The target is pyridoxamine 5'-phosphate oxidase from Mycolicibacterium.

Target sequence: MGSVSDMPMPETVLTFLRKPNPAVMATVTSDGRPVSVATWYLIEDDGLLTLCMNDDRARLKHLQNNGQVSLTVLAAEDFGTHISVQGHVVSISPDEGLADIDRLSQHFLGKDYPARDRPLVTVHVEIDRWFGWSGGRPLQY

The binder is a minibinder of 71 residues with three helices.

Starting sequence: SSSDSSSSFFNFMIMMLKALVAQYKDKLPSDDGDAKALKSLLKELEEEAKKGNTPKAAALMFLLMDMLSDQ

Predicted structure:
Amino acid sequence: MGSVSDMPMPETVLTFLRKPNPAVMATVTSDGRPVSVATWYLIEDDGLLTLCMNDDRARLKHLQNNGQVSLTVLAAEDFGTHISVQGHVVSISPDEGLADIDRLSQHFLGKDYPARDRPLVTVHVEIDRWFGWSGGRPLQY
Amino acid sequence: SSSDSSSSFFNFMIMMLKALVAQYKDKLPSDDGDAKALKSLLKELEEEAKKGNTPKAAALMFLLMDMLSDQ
């Protein structure tokens, strides 16, 4: 089991998170049930996570009630390296003009987001702790 | 080098996603923008998986799973 590590995250961890790797986010319902969904993310220069979602998603309602978030990011090539972060929501706002999802889409696909018809929200998460795993071993820094 | 096991995994997942997208699109108007985006994204996923571009194929697969979910 990888150990939970203090902030700030080492540069090697940040370099991994800056790659367009697939991710799973977890939220908690009002009655305490965990829910996991596939998603995109972006790690900002200041260390915040940016998440975007349609405004009708159940996970958005979960975050509005309980701002605790976990995100597990896996190496796209082999899934053998993964980093999990735990954090809390610091803002939820409309994604005006789809500007934020376009930033994520440019990062992951190299083009603007193709689904333009539904309103999205942007969620910023402050990361509180992290842990990782590579090659069957805990990541060390 | 080839990511043969990754390609086989993605081929299986693409088949499943195509079936799910088809069922999802049957519930939408034919001119719906999300339906058009799903079709375009599936085609792109097939192309990137065929090229062996695993990172982009994974990004597309996870987006499609997100778009098809109500969670």

The site on the target combines a largely nonpolar patch (P22, A38, W40, F108, L109) with a rim of loops. One loop carries A76, E77, D78 and F79, another runs from K111 through P114 to D117 and R118, and the positively charged R57 and R59 lie nearby. All structures and outcomes here are computed by a model, so they are plausible but experimentally unverified. Mutations are always in the binder, and each mutant is compared with the working design, the best one up to that point.

## Near the two ends

What does S6->V/Q71->N do to the starting design? The predicted effect is positive, and this mutant becomes the working design. The mutated residues explain little: binder position 6 loses a faint touch on target E77, and N71 keeps the contacts glutamine had. The gain may be indirect, since binder F62 now meets target F79 and binder D66 hydrogen-bonds to target T39.

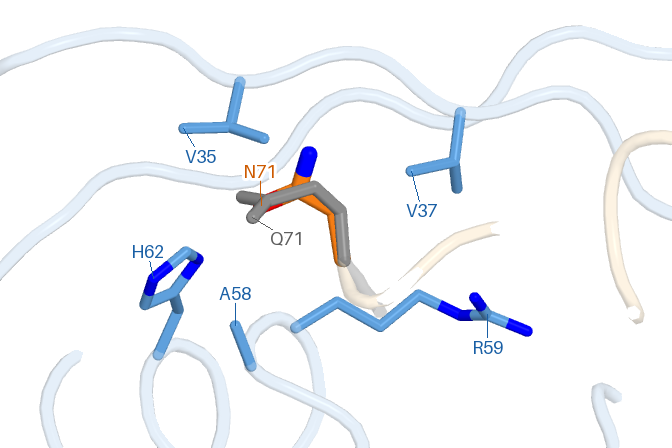
Q71->N beside target V35, V37, A58 and R59, with the old side chain gray, the new one orange and the target's residues blue. These views use one predicted model apiece and draw its polar contacts as dashes; a bond that most other predictions lack is treated as absent in the text.

## Positions 41 and 61

How does L41->A/M61->I fare? It is expected to hurt badly, and is dropped. Binder L41 rests against the ring of target P114, which alanine is too short to reach. Binder M61 only grazed target F79, and isoleucine has no lasting contact. The lost leucine packing is the likelier cause, though the pair does not isolate it.

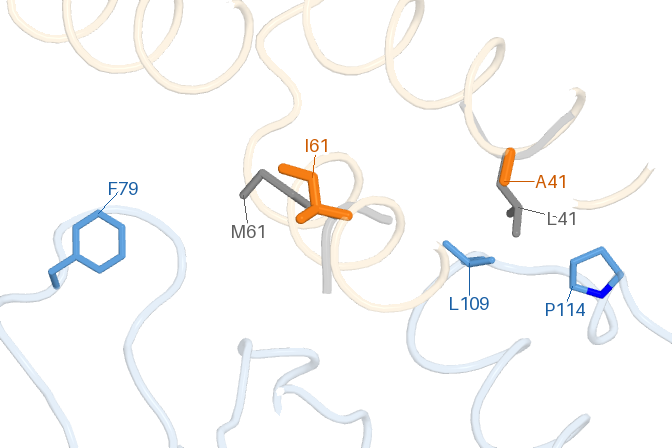
L41->A/M61->I with target F79, L109 and P114.

## Charge and bulk together

What happens with D34->K/A58->L/M67->L/D70->N? The predicted effect is negative, so none is kept. Binder D34 forms a salt bridge with target R118, whereas lysine puts a positive charge near target R57 and R118. Binder L67 loses methionine's backbone hydrogen bond to target R57, while N70 keeps aspartate's backbone contact. Binder L58 extends its packing from target F79 to P22 and A76, but any benefit is outweighed.

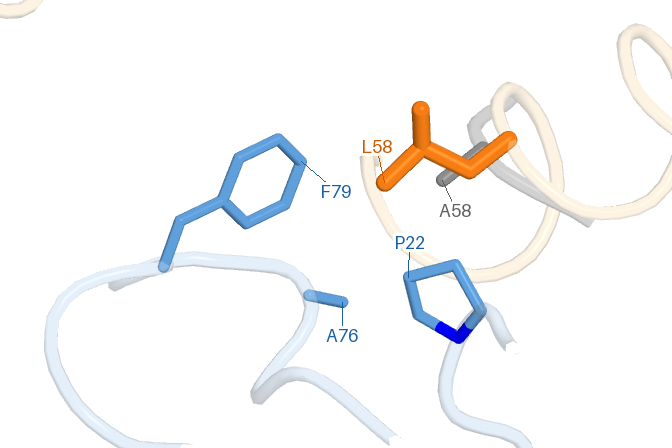
A58->L with target P22, A76 and F79.

## A proline in the second helix

What if the only mutation is L41->P? The predicted effect is strongly negative, and leucine stays. The model cannot place this mutant on the target with any confidence. Proline removes the side chain that reached target P114, and it lacks the backbone NH a helix relies on, so it may also distort the binder.

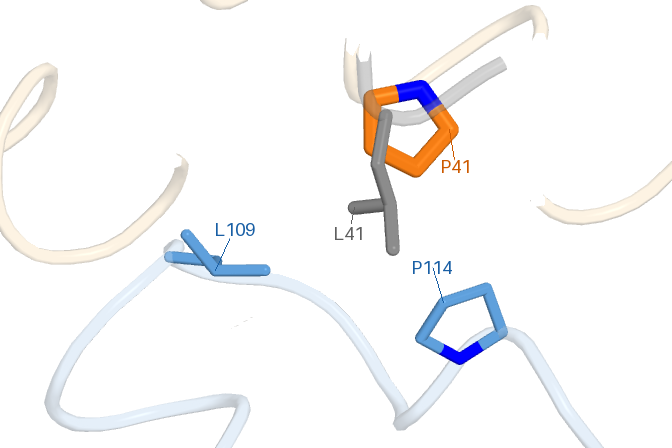
L41->P with target L109 and P114.

## Two isoleucines, a lysine and an asparagine

Does D34->K/T54->N/F62->I/L64->I make a difference? It is expected to make essentially none, and the working design stands. The binder shifts on the target. Its K34 gives up the salt bridge to target R118, while its N54 gains a hydrogen bond to target E77. Binder I62 keeps target P22 and A38 but trades A23 and F79 for T39 and W40, and position 64 stays out of contact. Gains and losses may cancel.

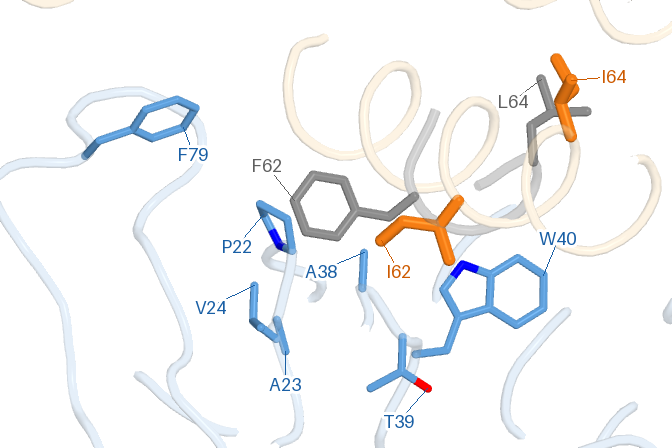
F62->I/L64->I with target P22, A23, A38, T39, W40 and F79.

## Position 10

Can F10->I matter, at a position with no stable target contact? Yes, it is expected to help, and it joins the working design. Isoleucine does not reach the target either, but the start of the first helix now does: binder S2 lies against target D78, and binder S3 and V6 engage target E77. The smaller side chain may let that helix settle closer to the acidic loop.

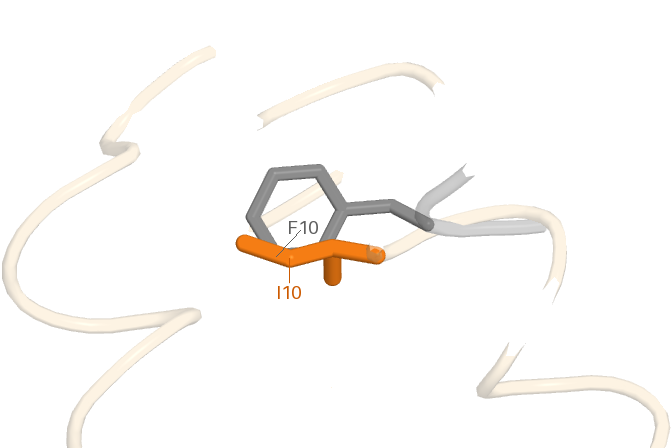
F10->I, with no target residue close enough to be drawn.

## Position 62

What does F62->I do by itself? The predicted effect is negative, so phenylalanine stays. Isoleucine again keeps target P22 and A38 and picks up T39 and W40, this time giving up A23 and L74. Binder S2 and S3 also lose their new hold on the acidic loop. In this setting, the smaller side chain may seat the binder in a way that draws its first helix away.

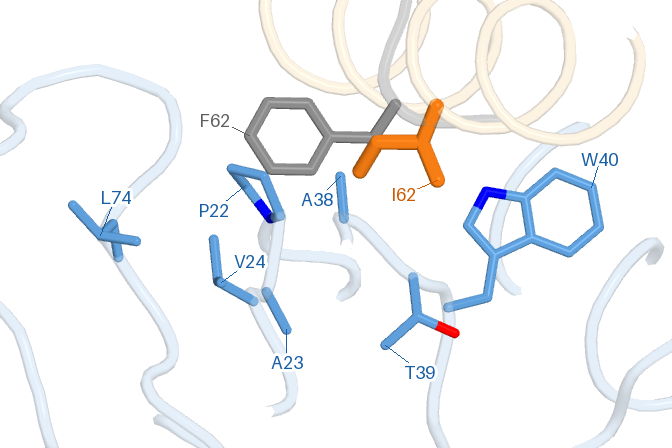
F62->I with target P22, A23, A38, T39, W40 and L74.

## The first and third helices

And if that mutation comes with others, as S2->P/S3->K/A58->L/F62->I? The combination is expected to help, and all four are carried forward. Binder P2 still lies against target D78, and K3 adds a salt bridge to the backbone hydrogen bond with target E77. Binder A58 only brushed the surface, but leucine presses on target P22, A76 and F79, while binder I62 covers target P22, A38, T39 and W40.

Since I62 hurt alone, its partners presumably compensate, perhaps by securing the acidic loop and filling nearby space. No single one can be credited.

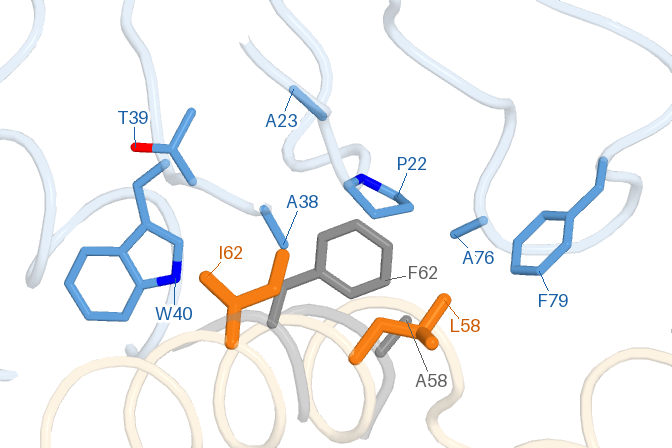
F62->I/A58->L with target P22, A38, T39, W40, A76 and F79.

## Positions 33, 37 and 54

What comes of G33->K/A37->I/T54->L? The predicted effect is positive, and the working design takes all three. Binder G33 and A37 had slipped out of steady contact. Now K33 forms a salt bridge with target D117, and I37 reaches target P114 and A115. Binder L54 exchanges threonine's hydrogen bond to target E77 for packing against it. Longer side chains plausibly bridge gaps along the rim, though their shares are unknown.

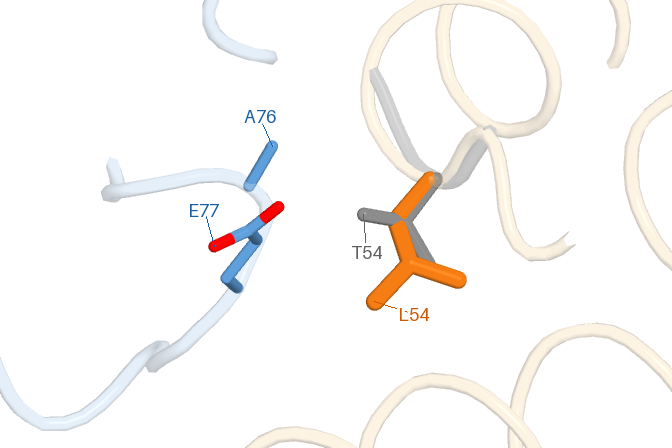
T54->L with target A76 and E77.

## An amide at position 44

How does the design respond to E44->Q? The predicted effect is neutral, and glutamate is retained. The binder's salt bridge to target K111 becomes a hydrogen bond to the same lysine. A polar partner seems to be enough, perhaps because water weakens charge pairs on a protein's surface.

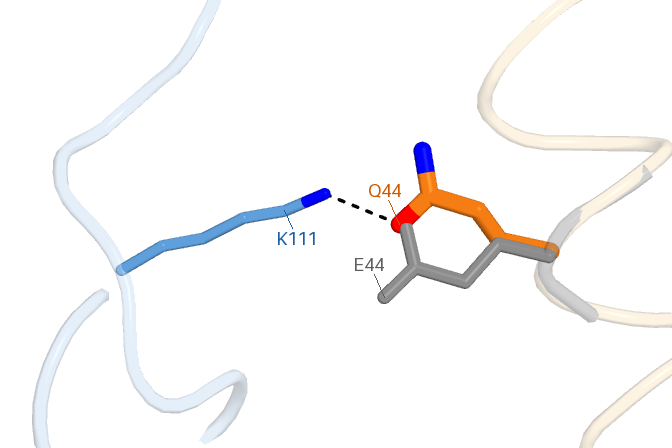
E44->Q with target K111.

## Positions 9 and 34

What about F9->S/D34->N? It is expected to hurt, and is set aside. Serine cannot reproduce the packing of binder F9 on target F79, and binder K3 and V6 lose contacts with the same loop. Binder N34 loses the salt bridge to target R118. An earlier mutant gave up that bridge at no net cost, which makes the missing aromatic ring the stronger suspect.

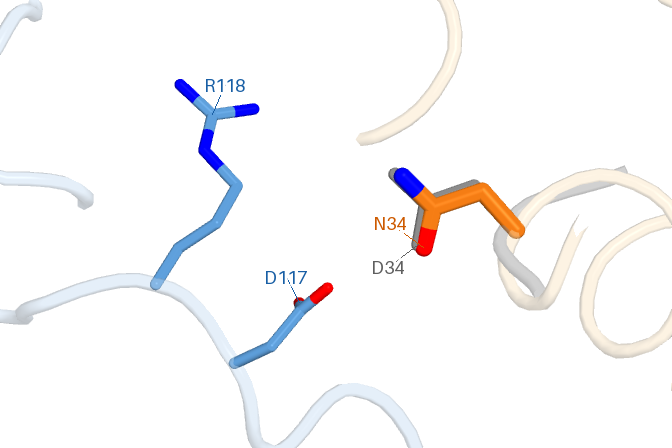
D34->N with target D117 and R118.

## Position 21

Does the extra carbon of V21->I register? No real change is predicted, so valine remains. Neither side chain at this position in the binder's first helix has a lasting target contact, and the two are chemically very alike.

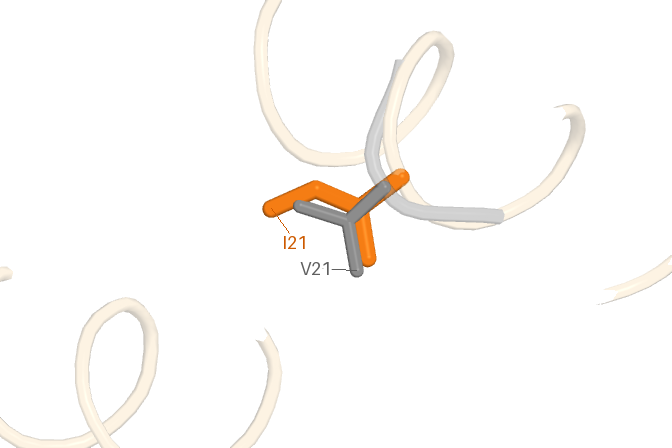
V21->I, with no target residue near enough to be shown.

## Around the rim

Where does K3->R/D34->K/L54->F lead? The predicted result is about level with the working design, which is kept. Binder R3 makes the same contacts with target E77 as lysine, and F54 leans on E77 as leucine did. Binder K34 loses the bridge to target R118, but also ends aspartate's like-charge encounter with target D117, which may offset it. Binder K33 loses its salt bridge too, with no evident net cost.

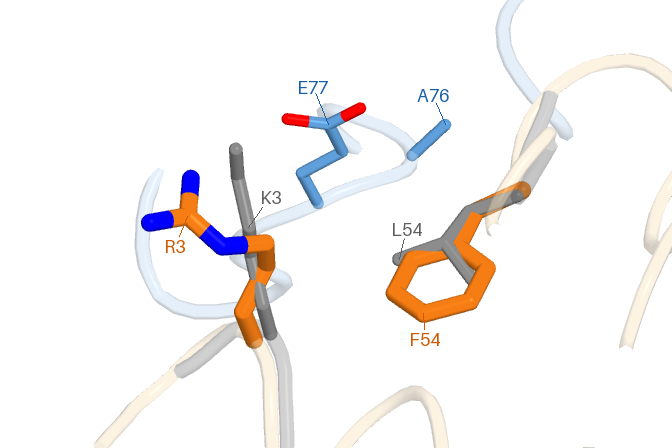
K3->R/L54->F with target A76 and E77.

## Positions 9, 44 and 62

How does F9->E/E44->L/I62->F turn out? The predicted effect is strongly negative, and the mutant is discarded. Binder E9 hardly meets target F79 and brings a negative charge toward an acidic loop, from which binder P2 and K3 come away. Binder L44 cannot pair with target K111, and binder F62 regains target A23 but loses T39 and W40. Loosening of the first helix is a plausible cause, but any of the three could contribute.

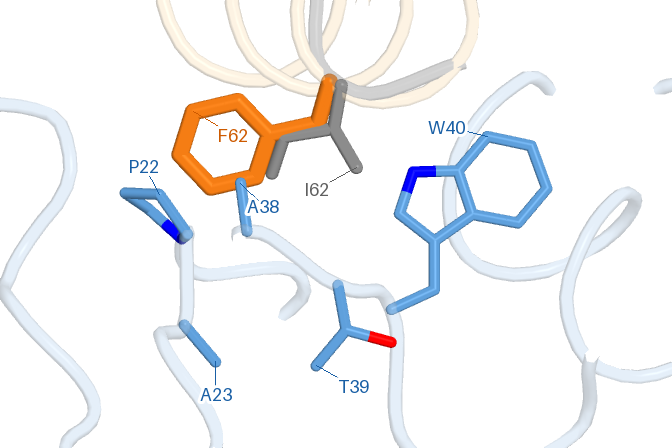
I62->F with target P22, A23, A38, T39 and W40.

## Positions 9, 65 and 66

What follows from F9->Q/M65->R/D66->L? It is expected to hurt severely, so the working design is unchanged. Binder Q9 loses target F79, and binder P2 and K3 again lose contacts with the acidic loop. Binder L66 keeps a backbone hydrogen bond to target R57 but forfeits aspartate's salt bridges with R57 and R59. Binder R65 finds no partner, where methionine skimmed target A38. Weakening two separate parts of the interface may explain the size of the loss.

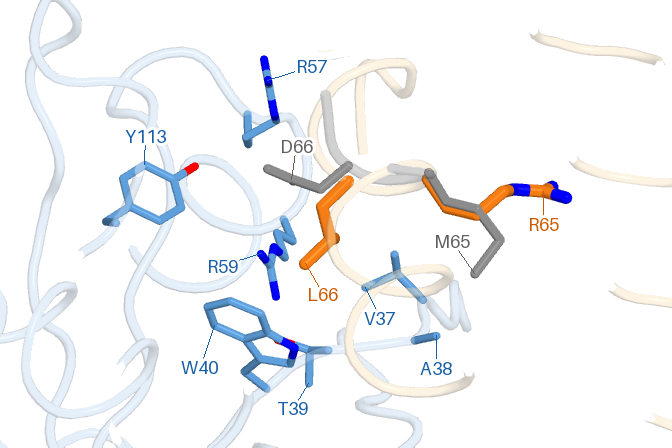
D66->L/M65->R with target A38, T39, R57 and R59.

## Positions 57 and 67

Is A57->S/M67->L felt at the interface? The predicted effect is negligible, and neither mutation is adopted. Binder position 57 has no stable target contact either way. Binder M67 only skims target A115, and leucine is similarly light on target Y113, A115 and R118, so little is exchanged.

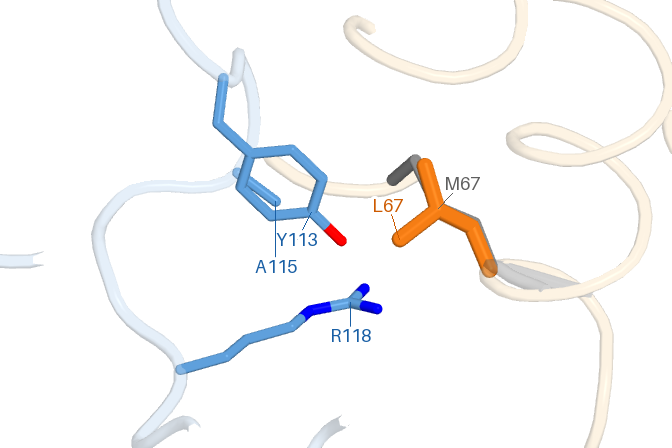
M67->L with target Y113, A115 and R118.

## Along the first helix

What is the effect of K3->R/S7->A/F12->A/L20->A? It is expected neither to help nor to hurt, and the working design carries on. Binder R3 preserves the contacts with target E77, and positions 7, 12 and 20 stay clear of the target before and after. Removing large nonpolar side chains can destabilize a small protein, but no such cost is apparent here.

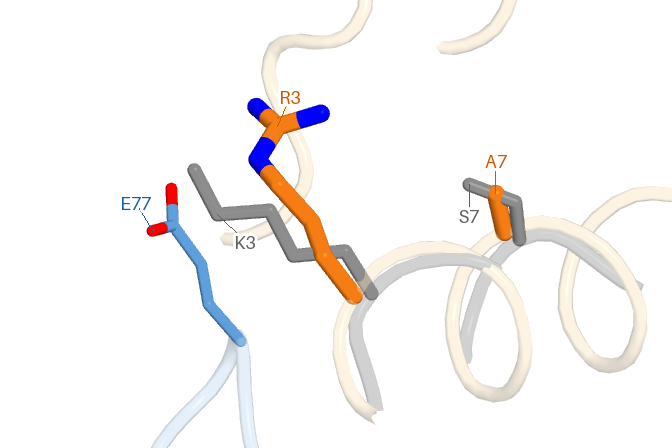
K3->R/S7->A with target E77.

## Position 67

What does M67->L do alone? The predicted outcome is much the same, and methionine stays. Binder L67 merely brushes target Y113 and A115, much as methionine brushed A115. This suggests that the same mutation was not hiding a large effect when paired with A57->S.

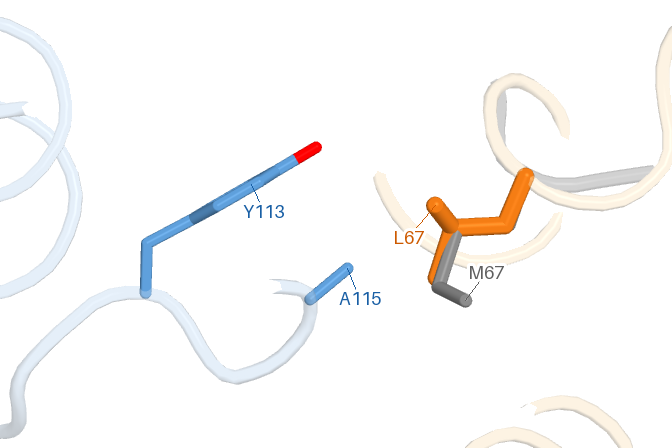
M67->L with target Y113 and A115.

## What the target wants

The best design overall is the one completed by G33->K/A37->I/T54->L. It is predicted to be far better than the start, with a confidently modelled interface.

Final sequence: SPKDSVSSFINFMIMMLKALVAQYKDKLPSDDKDAKILKSLLKELEEEAKKGNLPKALALMILLMDMLSDN

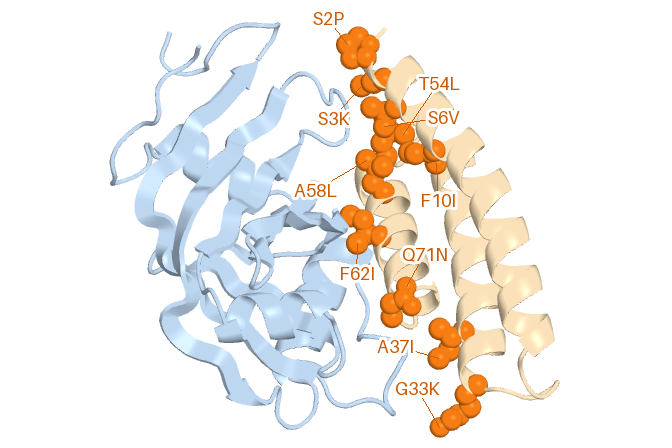
The whole final complex, with the target pale blue, the binder pale orange and side chains that differ from the start as orange spheres.

The predictions favor a nonpolar center on the binder's third helix. Binder L58, A59, L60, I62 and L63 together cover target P22, A38, W40, F79, F108 and L109. Isoleucine at 62 hurt alone and helped only as part of a set with P2, K3 and L58. On the second helix, they favor L41 and I37 against target P114.

They also favor a first helix lying along the target's acidic loop, with binder P2 on target D78, lysine or arginine at binder position 3 facing target E77, and binder V6 and F9 on target F79. Binder I10 appears to assist indirectly.

At the rim, the favored design pairs binder D66 with target R57 and R59, although that aspartate was never changed alone. Binder position 44 accepts glutamate or glutamine opposite target K111, and the charge pairs made by binder positions 33 and 34 seem less essential.

The predictions argue against proline or alanine at binder position 41, polar replacements for F9, and a nonpolar residue at 66. Of these, only the proline was tested alone, but every mutant carrying one of them is expected to hurt.